User: A loop tyrosine stands out at this site on a carrier domain-containing protein from Enterobacterales.

Target: MEKLEEIKDFLSREIMIAMYMTPDELDQDTLFSSYGLESVTLTKIVVNINKRFLINLSVQDILPYQSVNKAANFIHSILEGKIS

Starting minibinder: SPLTREEFIAALGEIIEKLQRQIARLARIAAELEEDESLSEEEREEIIEGIREIMRGLRRIIRELYRLIARYEASQ

This is the structural model for those sequences.
């Protein structure tokens, strides 16, 4: 089972829960702003990311990566030690 | 004609921001309803599903507005 797909699934689930979305609404390349995702909600998701993957990201670390695919690739790189 | 290209794009951006705020308000209302003990589980779920459908509609409008902005920006 690939770590990247686990990260994508986790992020997708967190967004769907926070934004009251069904799976058919979520496109992993769509910008978070198109869902109406606010920084307060993103902050909560980042806390959950840190807990799930045992890392210490801030909201500012995620801001350049505003889609599930972009954010997941970034997190994956952190976990592999490529961006530290 | 009263609006420049940049003014029109800015006006669409303002509409998007308002829609994003309404989506956020609806999400907060739904979260409060999940804790509302005055409603049965069935009533709560039914109302939250209605809120989800409204939010889905607003998201579709936001996507269409972004597409319109992109088309207008490309029409140099």
């Amino acid at each position: 089972m690939e770590k990247l797909e686990e990260i994508k699934d986790f992020l997708s689930r967190e967004i769907m829960i926070a934004m009251y979305m069904t799976p058919d609404e979520l496109d992993q390349d769509t910008l978070f702003s198109s869902y109406g995702l606010e920084s307060v909600t993103l902050t909560k998701i980042v806390v959950n990311i840190n807990k799930r993957f045992l890392i210490n990201l801030s909201v500012q670390d995620i801001l350049p990566y505003q889609s599930v695919n972009k954010a997941a690739n970034f997190i994956h790189s952190i976990l592999e030690g490529k961006i530290s | 004609s009263p609006l420049t290209r940049e003014e029109f794009i800015a006006a669409l951006g303002e509409i998007i921001e308002k829609l994003q705020r309404q989506i956020a308000r609806l999400a907060r209302i739904a979260a409060e309803l999940e804790e509302d003990e005055s409603l049965s589980e069935e009533e709560r779920e039914e109302i939250i599903e209605g809120i989800r459908e409204i939010m889905r509609g607003l998201r579709r409008i936001i996507r269409e507005l972004y597409r319109l902005i992109a088309r207008y920006e490309a029409s140099q």

How do they meet?

Reply: All structures and outcomes here are computed predictions, so real binding may differ. That tyrosine, target Y20, sits among A30, A31 and E34 of the binder's first helix and I48, R52 and M55 of its second. Binder R28 pairs with target E38, and binder R56 and R59 with target E25.

User: What comes of editing the binder with E to A at position 34 and R to E at position 59?

Reply: The calculation disfavors this trial. Binder E34 hydrogen-bonds to target Y20, and R59 to the target's M19 backbone. The variant has no reliable placement, perhaps partly because glutamate would repel target E25.

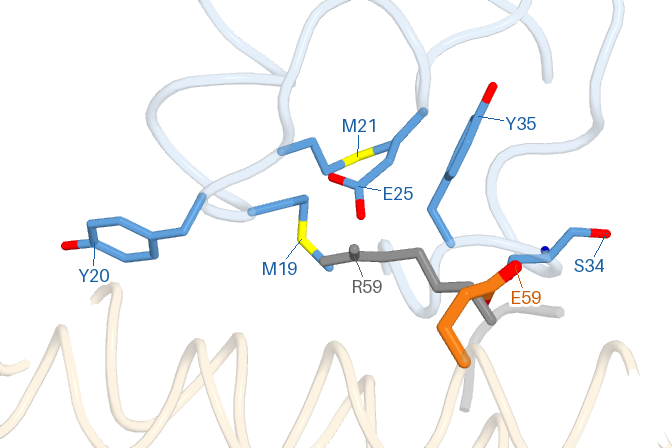
R to E at position 59 near target M19 and E25, with the old side chain gray, the new orange and the target blue. These views use one predicted model apiece and draw its polar contacts as dashes; the discussion ignores those that don't recur across predictions.

User: And A to V at position 27, with E to Q at position 32?

Reply: This is a far better predicted binder, and both edits carry forward. On the first helix, A27 only grazes target A18 and Y20, whereas valine rests against M19 and Y20. Position 32 makes no lasting contact either way, so added hydrophobic packing is the likelier cause.

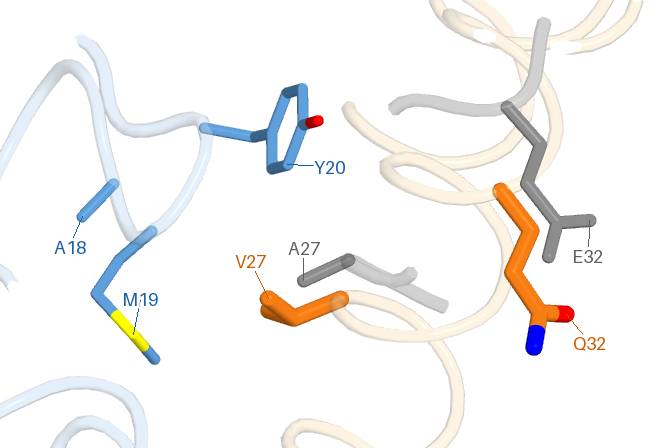
A to V at position 27 and E to Q at position 32, with target M19 and Y20.

User: What about V to M at position 27 and R to K at position 52?

Reply: They are predicted to be very harmful. Lysine keeps arginine's contact with target Y20, but methionine keeps only target M19, and binder Q20 leaves target S34. A compact side chain may fit position 27 better.

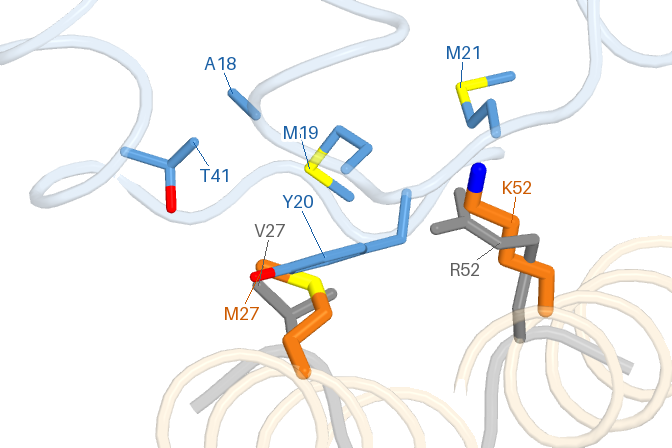
V to M at position 27 and R to K at position 52, near target M19 and Y20.

User: R to A at position 52, with R to V at position 59?

Reply: The calculation strongly disfavors them. No dependable pose emerges, plausibly because these short side chains cannot replace the arginines against target Y20 and E25.

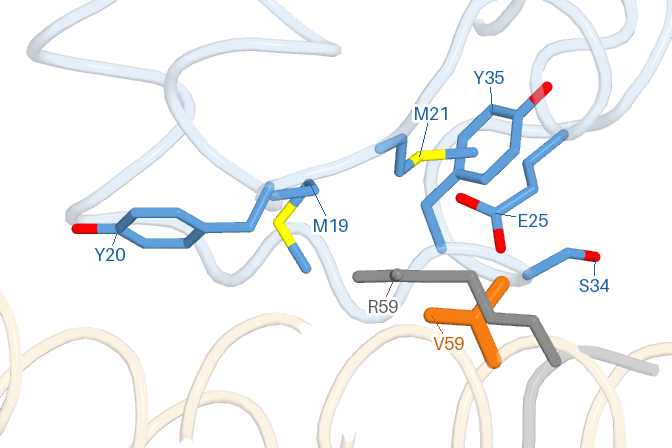
R to V at position 59, near target M21 and E25.

User: How about Q to A at position 20 and M to S at position 55?

Reply: That gives a poorer predicted binder. Binder Q20 lies against target S34, and M55 against target Y20. Their smaller replacements scarcely reach the target, which may outweigh a new contact between binder I23 and target G36.

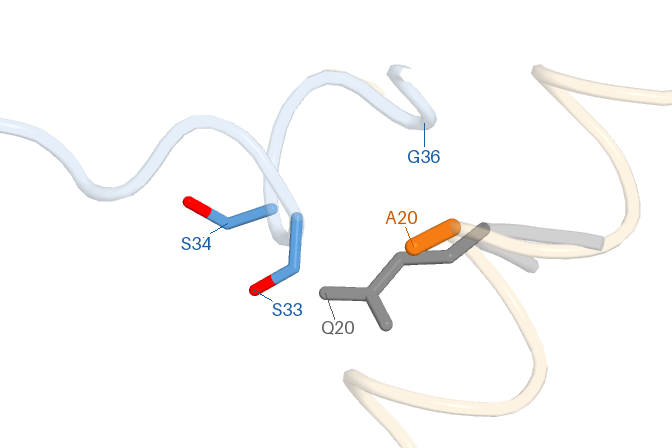
Q to A at position 20, beside target S33, S34 and G36.

User: A to H at position 24, plus A to F at position 30?

Reply: This trial is heavily disfavored by the calculation. Histidine adds a hydrogen bond to the target's G36 backbone, and phenylalanine stays against target Y20. However, binder R28 loses its salt bridge to target E38, and E34 its hydrogen bond to target Y20, suggesting that the rings disturb their neighbors.

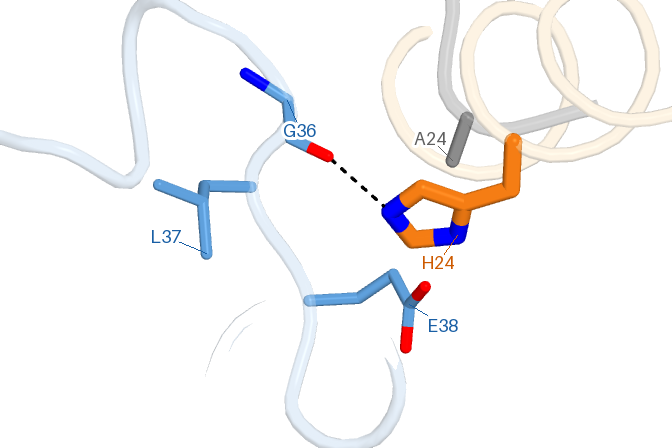
A to H at position 24, beside target G36 and E38.

User: What of E to S at position 34 and M to R at position 55?

Reply: The variant is a much poorer predicted binder. Both original residues touch target Y20, and altering its surroundings may explain why the binder's placement becomes uncertain.

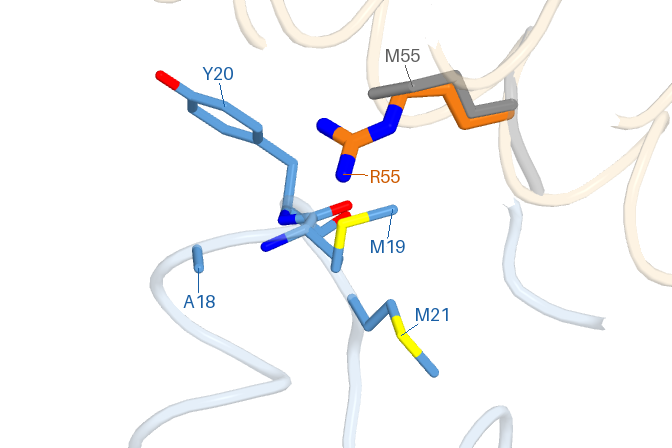
M to R at position 55, overlaid on the earlier pose near target Y20.

User: A to Q at position 24, with Y to E at position 66?

Reply: These edits are predicted to be helpful and join the best design so far. Glutamine keeps the contact with target E38, and glutamate, on the second helix, hydrogen-bonds to target S34 as tyrosine does. Binder Q20 leaves S34, while R59 gains a hydrogen bond to the target's Y35 backbone. That bond may contribute, but neither edit can be credited alone.

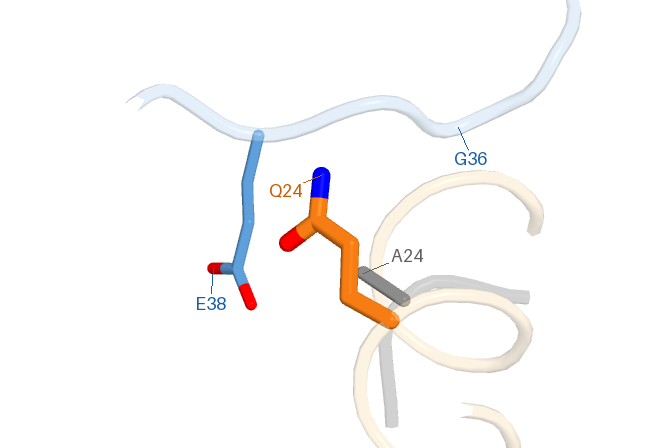
A to Q at position 24, near target G36 and E38.

User: Then Q to I at position 24 and R to L at position 59?

Reply: The calculation disfavors them sharply. No reliable pose remains. Leucine cannot reproduce arginine's bonds to target M19, Y35 and E25, and isoleucine may suit target E38 less than polar glutamine does.

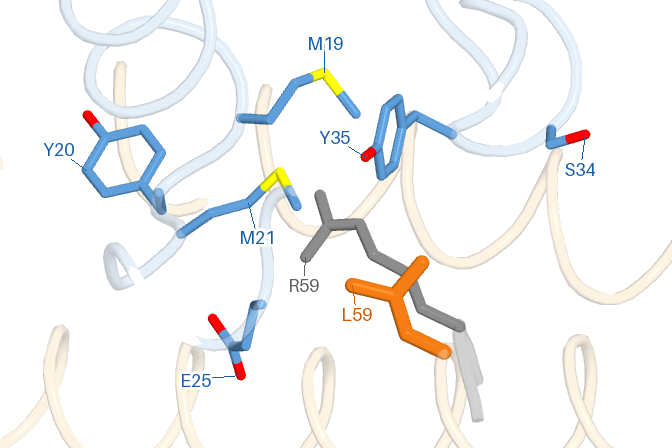
R to L at position 59, near target M19, E25 and Y35.

User: I to H at position 23, alongside A to R at position 30?

Reply: Together they are predicted to do considerable harm. The original first-helix residues lie against target G36 and Y20, respectively. The variant finds no convincing placement, possibly because bulky polar groups fit poorly there.

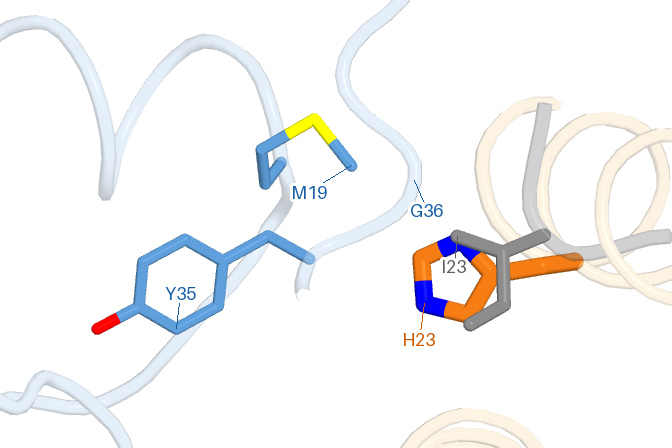
I to H at position 23, beside target Y35 and G36.

User: How do Q to N at position 20 and E to M at position 34 fare?

Reply: They make a far poorer predicted binder. Asparagine keeps a hydrogen bond to the target's S33 backbone and adds one to G36. Methionine loses the hydrogen bond and most contact with target Y20, a plausible cost.

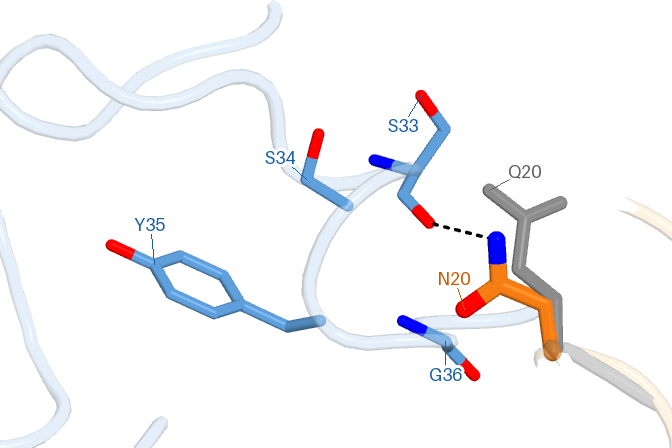
Q to N at position 20, near target S33 and G36.

User: R to Q at position 52, with R to M at position 59?

Reply: This pair is strongly disfavored by the calculation. It removes positive charges beside target Y20 and E25, and the pose becomes uncertain. Methionine offers length but cannot form a salt bridge.

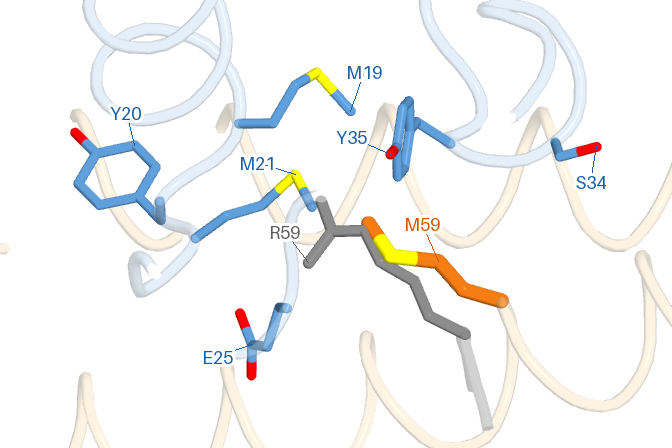
R to M at position 59, near target Y20 and E25.

User: And Q to L at position 20, with I to L at position 29?

Reply: These are predicted to be harmful. Position 29 has no stable target contact either way, while L20 cannot keep glutamine's hydrogen bond to target S33. Binder R59 and E66 also lose theirs to target Y35 and S34, suggesting a loosened polar network.

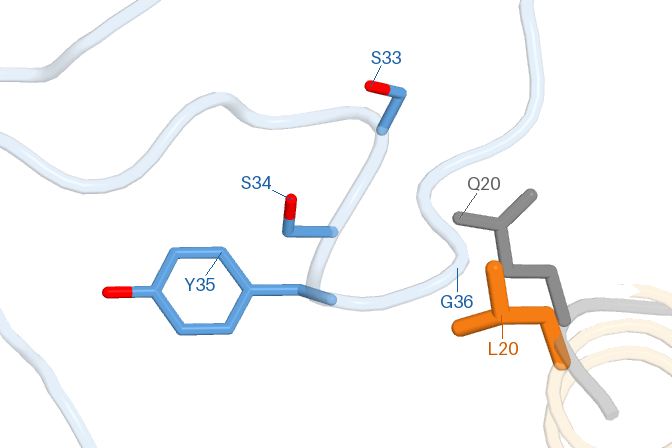
Q to L at position 20, beside target S33, S34 and Y35.

User: Q to N at position 20, now with Q to K at position 24?

Reply: The result is a much poorer predicted binder. The shorter asparagine bonds to the target backbone at G36 instead of S33, and lysine touches target G36 as well as E38. Either edit could be responsible.

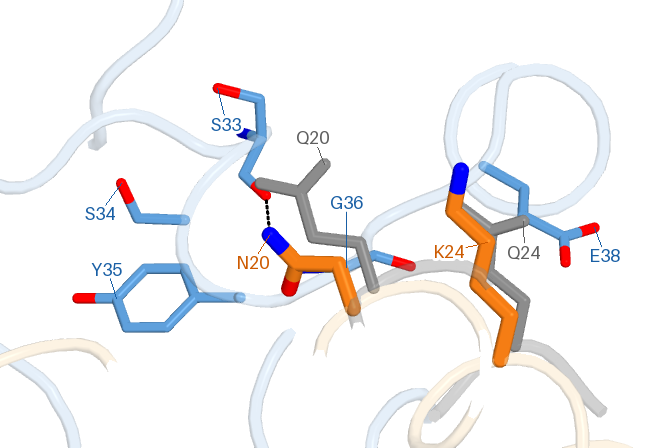
Q to N at position 20 and Q to K at position 24, near target G36 and E38.

User: What if Q to H at position 20 accompanies Q to K at position 24?

Reply: The calculation strongly disfavors that too. Histidine preserves glutamine's contacts. Lysine gains a salt bridge to target E38 while binder R28 loses its own, so the two may compete.

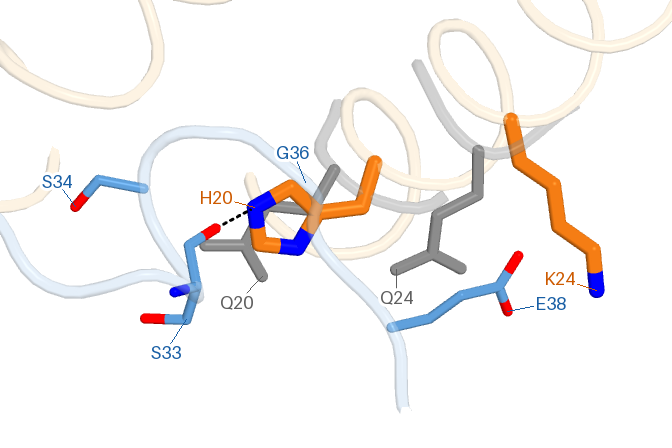
Q to H at position 20 and Q to K at position 24, near target S33 and E38.

User: A to E at position 31, plus M to L at position 55?

Reply: The calculation favors this trial, and both edits are kept. Glutamate lies against target Y20, replacing alanine's backbone hydrogen bond to it, while leucine only brushes the tyrosine that methionine rests on. These contacts do not clearly explain the gain.

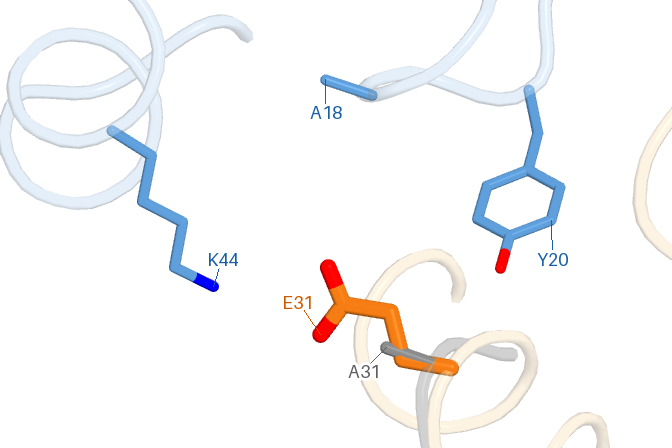
A to E at position 31, near target Y20 and K44.

User: A to L at position 30, with R to I at position 59?

Reply: They are predicted to be very harmful. No trustworthy pose appears. Leucine may crowd target Y20, and isoleucine cannot supply arginine's polar bonds.

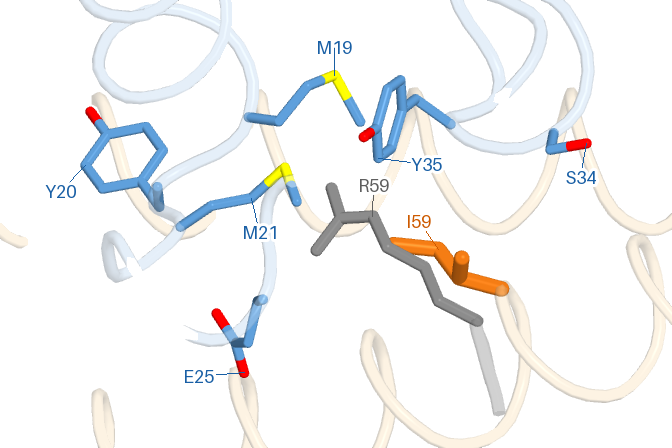
R to I at position 59, near target M19, E25 and Y35.

User: Which design comes out best overall?

Reply: It is this one: SPLTREEFIAALGEIIEKLQRQIQRLVRIAEQLEEDESLSEEEREEIIEGIREILRGLRRIIRELERLIARYEASQ

Carrying Q24, V27, E31, Q32, L55 and E66, it is a far better predicted binder than the start, with a confidently modelled interface.

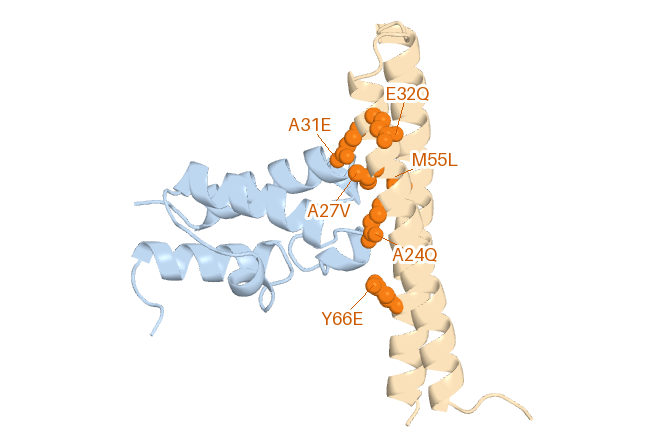
The final complex, with the target pale blue, the binder pale orange and changed side chains as orange spheres.

User: What does this target want from a binder?

Reply: The predictions favor a close-fitting cradle for target Y20: compact, hydrophobic V27, small A30 and hydrogen-bonding E34, supported by E31, I48 and R52. They also favor arginine at binder position 59, linking target E25 with the backbones of M19 and Y35. Elsewhere, binder Q20 and Q24 offer neutral amides to the target backbone at S33 and G36, while binder R28 pairs with target E38 and binder E66 bonds to target S34.

Because the edits come in pairs, individual preferences remain inferences. The predictions argue against replacing binder Q20, E34, R52 or R59, enlarging position 30, putting lysine at 24, or making 23 or 55 polar.